# Mutating an antibody Fv against RlpA

The surface this antibody Fv covered on its target, the endolytic peptidoglycan transglycosylase RlpA from Alphaproteobacteria, was a patch of strands and neighbouring loops. It mixed basic, aromatic and aliphatic side chains with several glycines.

Target sequence: MNFKIRMAMLAVATTGLFSITAMEAQAARCGGASWYALTSRTASGERMNPAGLTAAHKTLPLGTKVKVTNQRNGKSLVVRINDRGPFIKGRVLDLSKGAAQRLGFVGAGHTNVCFTPL

Starting Fv: VH: QVQLVQSGAEVKKPGSSVKVSCKASGYSFTSSDFSWVRQAPGQGLEYLGYIEVDTGFTNYNDKFKGRVTITADKSTSTAYMELSSLRSEDTAVYYCARDSVNVEHEKEQVWGQGTMVTVSS VL: DVVMTQSPLSLPVTLGQPASISCRSSQSLLYNPFDNMLYWFQQRPGQSPRRLIYKASKRASGVPDRFSGSGSGTDFTLKISRVEAEDVGVYYCMQSVKPPYTFGQGTKLEIK

This is the structural model for those sequences.
Amino acid sequence: MNFKIRMAMLAVATTGLFSITAMEAQAARCGGASWYALTSRTASGERMNPAGLTAAHKTLPLGTKVKVTNQRNGKSLVVRINDRGPFIKGRVLDLSKGAAQRLGFVGAGHTNVCFTPL
Amino acid sequence: QVQLVQSGAEVKKPGSSVKVSCKASGYSFTSSDFSWVRQAPGQGLEYLGYIEVDTGFTNYNDKFKGRVTITADKSTSTAYMELSSLRSEDTAVYYCARDSVNVEHEKEQVWGQGTMVTVSS
Amino acid sequence: DVVMTQSPLSLPVTLGQPASISCRSSQSLLYNPFDNMLYWFQQRPGQSPRRLIYKASKRASGVPDRFSGSGSGTDFTLKISRVEAEDVGVYYCMQSVKPPYTFGQGTKLEIK
């Protein structure tokens, strides 16, 4: 591979440092998810668009794309993290209404999901 | 069977710190939130904060002004609460409680037996 | 902080009679269109608390069906259809809509 994909990690164990780090990032995260339809500003500064394909997460970087799978029905969707939360215990992700519609759990209000950062 | 076993009673002097442990068994530790709640003698329940084990995210009750630190050790399946700069009004029973992050287990909450912390000169 | 106010604070009840405990919050506990993030706990003498009701109306595991919760928004009620001797203790409501999570003052249920 001809590319230096990090700009600060040069000195370094040239042997596989970057490869090891990349493999670690693929673990799925699972837990309860809900949805919300508020139109207030998000942590990224955007106004919340309920029809968009976005989510809130406590710690993932804003702008991160995640593949979300509804464990109850197997449906998947890619959403972008644009907000912080949920701050309700037992919830690991809050989705926009549009995302919840595509994932098939608007009527239930919540489901179990697994998600992987892309 | 899910169980939370807390560390034993402690007697502390004002100005010192206490670290209470909560050892979990019988379920996945990383799929858990751990809450800490205290109860002064003859008083009601007071929420201190919680940790989400998977992410390390914590939220604290601002009443304690940074005196509370909540941690989790995945290798020992143990949650901890440390309260610093102890005062006599911190005398209480301290409880840990576990919730699953899985909504299908939301009806299942477990509490530790409590840890008496006495602050006296 | 969300203030949780219980009434009554002391509740003497005759065995076999119904009991009712009120909890009012200083702001709405609706989190999404369906969920009121309101919980009820029981603490028997000398024991740790245990959760009775989650999301205002749902019984936790192992809780007898004589316990029921109702209400929405800011006003909530715990009912015991027929009080038994084992129901003696202190009952707390708690909100989890906004950190820090807060409890009501407690209602001491006693058999008279």
């Amino acid at each position: 591979m001809n590319f230096k994909i990090r700009m600060a990690m040069l000195a370094v164990a040239t042997t596989g440092l970057f490869s090891i780090t990349a493999m670690e990032a693929q673990a799925a995260r699972c837990g309860g998810a809900s949805w919300y339809a508020l139109t207030s500003r998000t942590a990224s500064g955007e106004r919340m668009n309920p029809a968009g394909l976005t989510a809130a997460h406590k710690t993932l970087p804003l702008g991160t794309k995640v593949k979300v799978t509804n464990q109850r029905n197997g449906k998947s969707l890619v959403v972008r993290i644009n907000d912080r939360g949920p701050f309700i215990k037992g919830r690991v992700l809050d989705l926009s209404k549009g995302a919840a519609q595509r994932l098939g759990f608007v009527g239930a209000g919540h489901t179990n999901v697994c998600f992987t950062p892309l | 069977q899910v169980q939370l076993v807390q560390s034993g009673a402690e007697v502390k002097k004002p100005g010192s710190s206490v670290k209470v442990s909560c050892k979990a068994s019988g379920y996945s530790f990383t799929s858990s939130d751990f809450s800490w709640v205290r109860q002064a003698p003859g008083q009601g329940l007071e929420y201190l904060g919680y940790i989400e084990v998977d992410t390390g995210f914590t939220n604290y009750n601002d009443k304690f002004k940074g005196r509370v630190t909540i941690t989790a050790d995945k290798s020992t399946s143990t949650a901890y609460m440390e309260l610093s700069s102890l005062r006599s009004e911190d005398t209480a029973v301290y409880y840990c409680a576990r919730d699953s992050v899985n909504v299908e287990h939301e009806k299942e909450q477990v509490w530790g037996q409590g840890t008496m912390v006495t602050v006296s000169s | 902080d969300v203030v949780m106010t219980q009434s009554p604070l002391s509740l003497p009840v005759t065995l076999g009679q119904p009991a009712s405990i009120s909890c009012r919050s200083s702001q709405s506990l609706l989190y999404n269109p369906f969920d009121n993030m309101l919980y009820w706990f029981q603490q028997r003498p000398g024991q740790s608390p245990r959760r009775l009701i989650y999301k205002a109306s749902k019984r936790a595991s192992g809780v007898p069906d004589r316990f029921s919760g109702s209400g929405s928004g800011t006003d909530f009620t715990l009912k015991i259809s027929r009080v038994e001797a084992e129901d003696v203790g202190v009952y707390y409501c708690m909100q989890s809509v906004k950190p820090p999570y807060t409890f009501g003052q407690g209602t001491k249920l006693e058999i008279k």

All structures and binding outcomes here were predicted by computation, and none was measured. Antibody residues carry H: or L: for the heavy or light chain, and target residues have no prefix. Numbering is sequential along each chain. The starting Fv served as the first lead.

## H:F57P + L:S96L

H:F57 in CDR-H2 lay against K58, T59 and F87, while L:S96 in CDR-L3 grazed I88. The mutant ranked worse than the start and could not be placed reliably on the target. Proline may have removed useful packing, or leucine may have crowded CDR-L3.

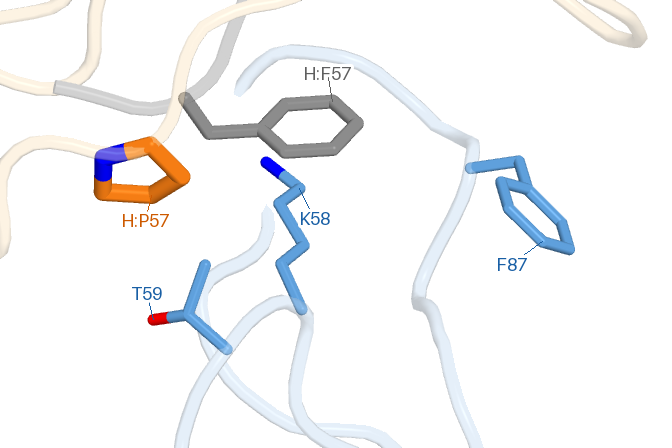
H:F57P beside K58, T59 and F87, with the old side chain gray, the new one orange and target residues blue. Throughout, dashed lines are the polar contacts of just the one model drawn; the description keeps to bonds found in a majority of the models.

## H:S35N

H:S35 in CDR-H1 hydrogen-bonded to K89. Asparagine was predicted to weaken binding. No dependable complex emerged, but the larger amide plausibly fitted poorly where a small hydroxyl had met the lysine.

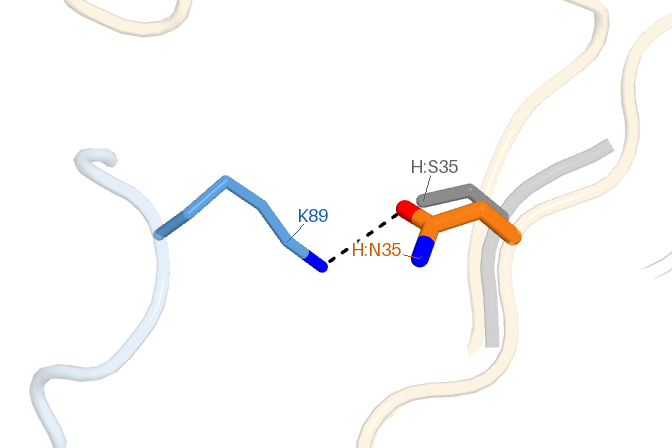
H:S35N beside K89.

## L:F34R

In CDR-L1, L:F34 rested on G107 and G109. The mutant was predicted to bind worse, and its position on the target was uncertain. A long, positive side chain may have been unwelcome on an already basic surface.

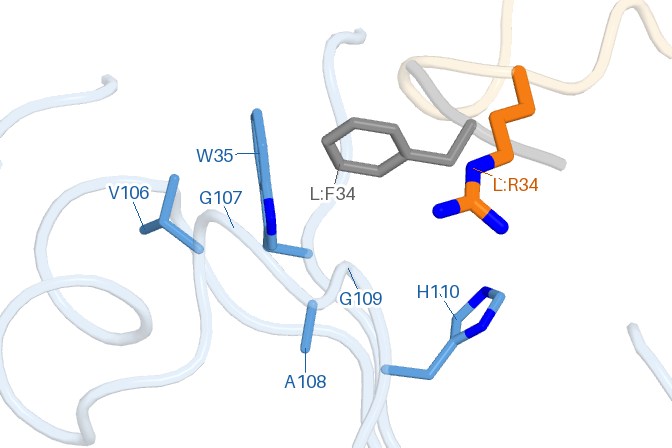
L:F34R with W35 and the stretch from V106 to H110.

## H:V101H + L:Y31E

H:V101 in CDR-H3 touched G31 and V92 and paired its backbone with that of G32. L:Y31 in CDR-L1 contacted I88 and hydrogen-bonded to D94. This pair ranked worse, leaving the start as the current lead. No convincing pose was found. Histidine might have been too bulky, or glutamate might have been repelled by D94.

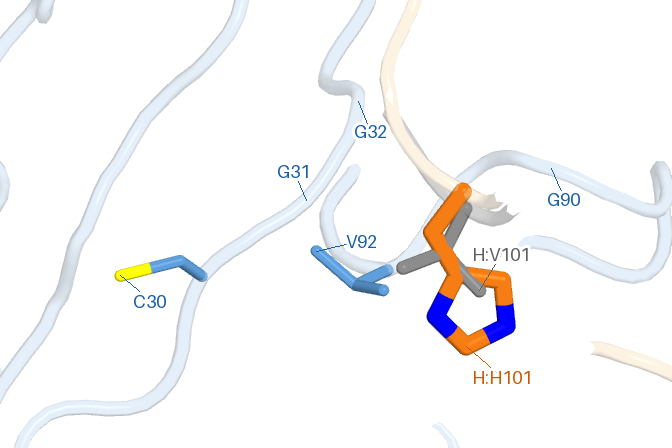
H:V101H laid onto the earlier design's pose, near G31, G32 and V92.

## L:S96G

L:S96, which only brushed I88, was next changed alone. Glycine was predicted to be beneficial, and the mutant became the current lead. Contact with I88 stayed marginal, but H:Y50 gained a hydrogen bond to the F87 backbone and CDR-L1 gained packing against Y36 and G109, while some packing on T59 and F87 disappeared. Removing the side chain perhaps let the loops settle differently.

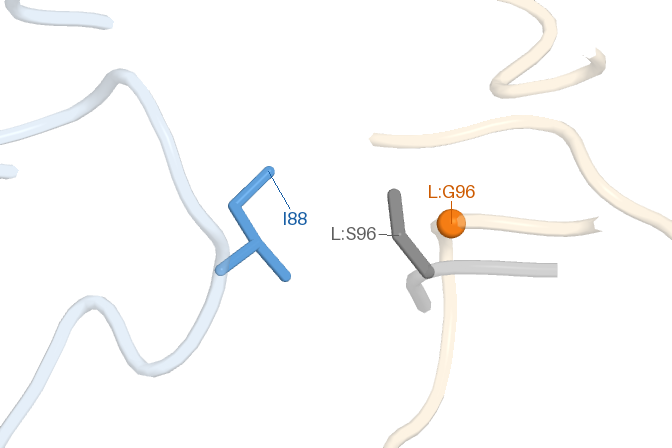
L:S96G beside I88.

## H:D33E

H:D33 in CDR-H1 leaned on K89 and hydrogen-bonded to the G90 backbone. With glutamate, the Fv was predicted to bind more tightly, and the mutation was kept. H:E33 formed a salt bridge with K89, probably because the extra methylene brought its carboxylate within reach of the amine.

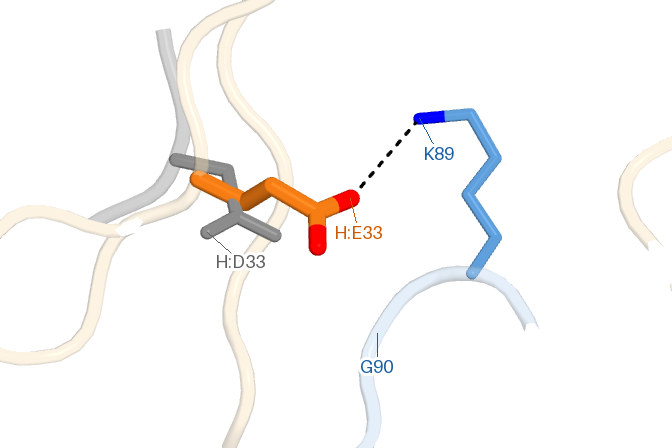
H:D33E with K89 and G90.

## L:Y31W

L:Y31 now sat against S34, Y36, I88 and D94, still hydrogen-bonded to the last. Tryptophan ranked worse and was dropped. It made a hydrogen bond to S34 but lost the one to D94 and the packing against Y36, suggesting that a single ring fitted this site better.

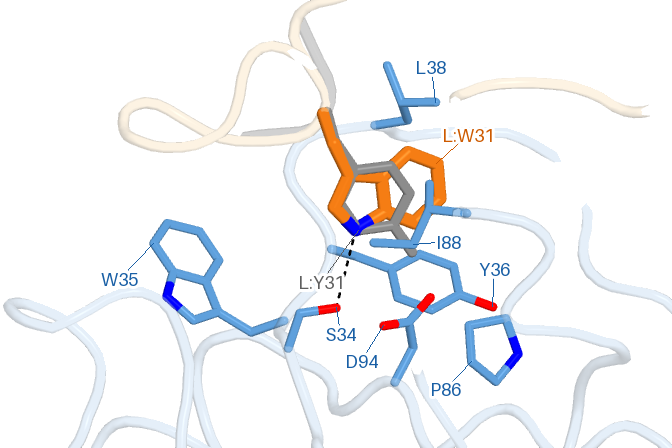
L:Y31W among S34, Y36, I88 and D94.

## H:V103Y + H:E104T

In CDR-H3, H:V103 contacted G32, H110, T111 and N112, and H:E104 skimmed N112. The pair was predicted to bind more weakly, so the current lead stood. Tyrosine kept the valine's contacts and hydrogen-bonded to R91, while threonine bonded to N112. However, CDR-L1 lost contacts with S34, W35 and Y36, which may have outweighed those local gains.

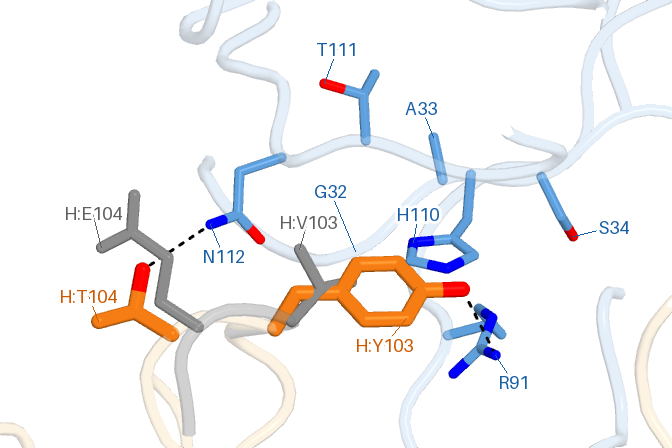
H:V103Y + H:E104T near G32, R91, H110 and N112.

## L:P33F

L:P33 in CDR-L1 lay against W35. Phenylalanine was predicted to be neutral and was not retained. It found no stable partner, although new contacts elsewhere, including a salt bridge from L:D35 to R91, may have compensated.

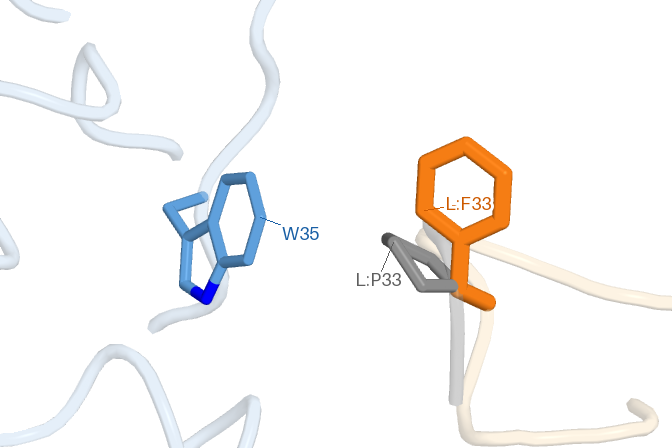
L:P33F beside W35.

## L:Y31F + L:D35E

L:Y31 held its packing and its hydrogen bond to D94, whereas L:D35, also in CDR-L1, scarcely reached S34, G109 and H110. The double mutant ranked better and became the current lead. Phenylalanine preserved the packing without the D94 bond, and added contact with W35 and a backbone bond to A37. L:E35 formed a salt bridge with R91 and hydrogen bonds to S34 and H110. The longer acid offered a plausible explanation, though neither mutation was tested alone.

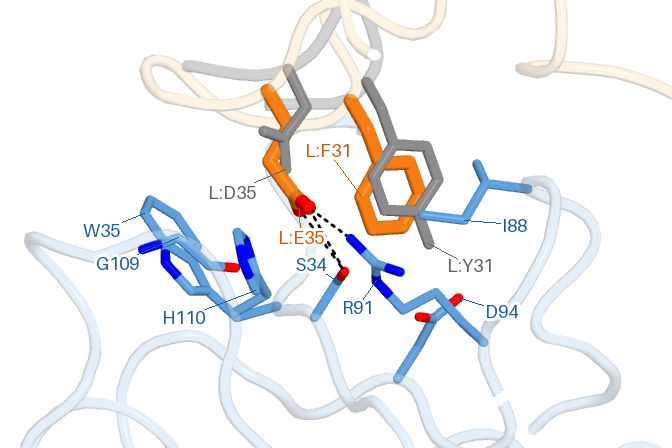
L:Y31F + L:D35E with S34, W35, R91, D94 and H110.

## H:E52F + L:V97Y

H:E52 in CDR-H2 made a salt bridge with K58, and L:V97 in CDR-L3 lightly touched F87 and I88. Together the mutations were predicted to strengthen binding, and both were carried forward. H:F52 packed against K58, G90 and V92, while L:Y97 remained peripheral. Broader nonpolar contact can be worth more than a salt bridge, but the two contributions could not be separated.

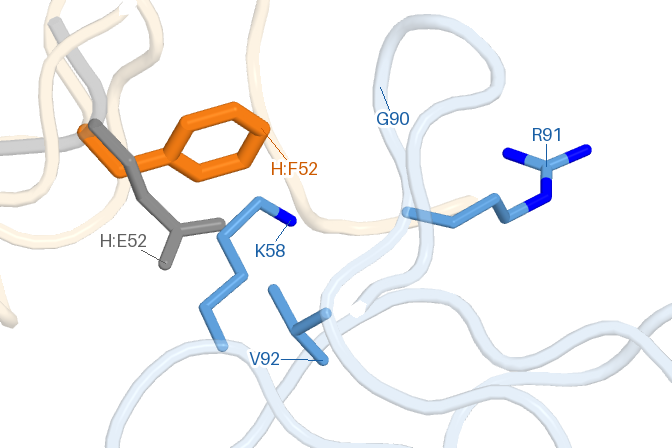
H:E52F with K58, G90, R91 and V92.

## H:D99G

H:D99 in CDR-H3 formed a salt bridge with K89. The mutant was predicted to bind far worse and was discarded. It yielded no trustworthy pose. Burying a lysine is costly unless its charge is compensated, and H:E33 was probably insufficient without the aspartate.

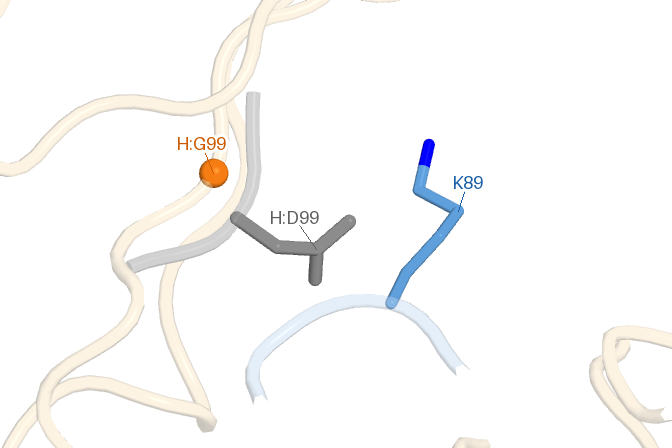
H:D99G beside K89.

## L:F34H + L:G96D

L:F34 covered W35, G107 and G109, and L:G96 by now shared a backbone hydrogen bond with K89. The combination was predicted to be strongly deleterious, leaving the current lead unchanged. The complex could not be modelled confidently. Aspartate may have obstructed the close backbone approach to K89, though histidine could also have contributed.

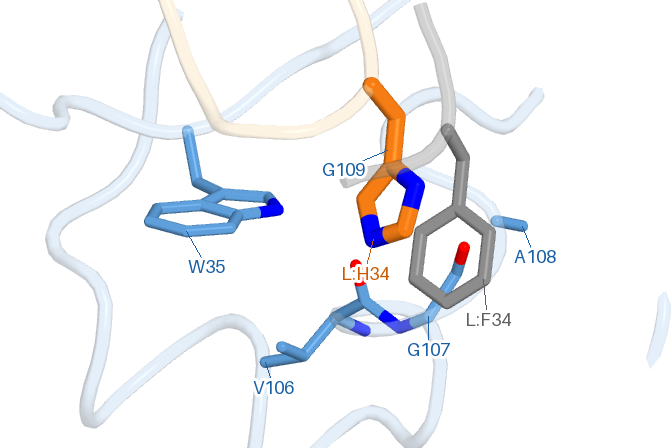
L:F34H near W35, G107 and G109.

## H:E104D + L:F31Y + L:F34G

H:E104 made glancing contact with R72 and N112. L:F31 lay against S34, Y36, I88 and D94, and L:F34 against W35, G107 and G109. The triple mutant was predicted to bind better and became the current lead. H:D104 hydrogen-bonded to N112, the restored L:Y31 regained its bond to D94, and L:G34 made no lasting contact. The L:F34 ring thus appeared dispensable in this setting, although no single mutation could be credited.

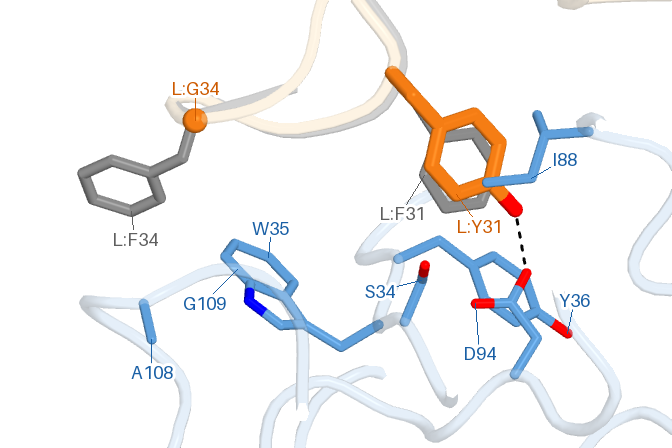
L:F31Y + L:F34G with S34, W35, Y36, I88, D94 and G109.

## The final design

This last mutant was the best overall and ranked far better than the start, with a confidently predicted interface. It carried H:D33E + H:E52F + H:E104D + L:F34G + L:D35E + L:S96G + L:V97Y.

Final Fv: VH: QVQLVQSGAEVKKPGSSVKVSCKASGYSFTSSEFSWVRQAPGQGLEYLGYIFVDTGFTNYNDKFKGRVTITADKSTSTAYMELSSLRSEDTAVYYCARDSVNVDHEKEQVWGQGTMVTVSS VL: DVVMTQSPLSLPVTLGQPASISCRSSQSLLYNPGENMLYWFQQRPGQSPRRLIYKASKRASGVPDRFSGSGSGTDFTLKISRVEAEDVGVYYCMQGYKPPYTFGQGTKLEIK

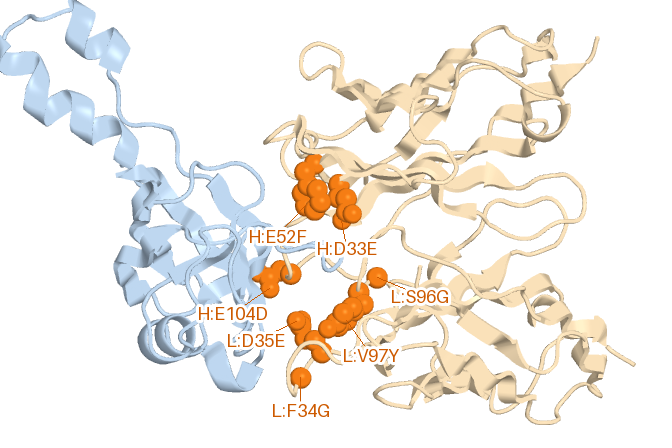
The final complex, with the target pale blue, the Fv pale orange and side chains that differ from the start as orange spheres.

## What RlpA wanted from a binder

Above all, the predictions favored enclosing K89, with acids at H:33 (preferably glutamate) and H:99, a small hydroxyl at H:35, glycine at L:96 and the ring of L:Y101 alongside. Other acids met other basic residues: L:E35 and H:E106 paired with R91, and H:D54 with R29.

Around this centre, the favored designs placed phenylalanines at H:52 and H:57 beside K58, and a single aromatic ring at L:31 against I88 and D94. Compact valines at H:101 and H:103 accompanied backbone hydrogen bonds to G32 and N112.

The predictions argued against removing the acid at H:99, enlarging H:S35, or introducing tryptophan at L:31 or arginine at L:34. Larger residues at L:96, H:101 and H:103, proline at H:57 and glutamate at L:31 also looked unfavorable, but each was seen only in a double mutant. Extra hydrogen bonds did not guarantee better predicted binding when contacts elsewhere were lost.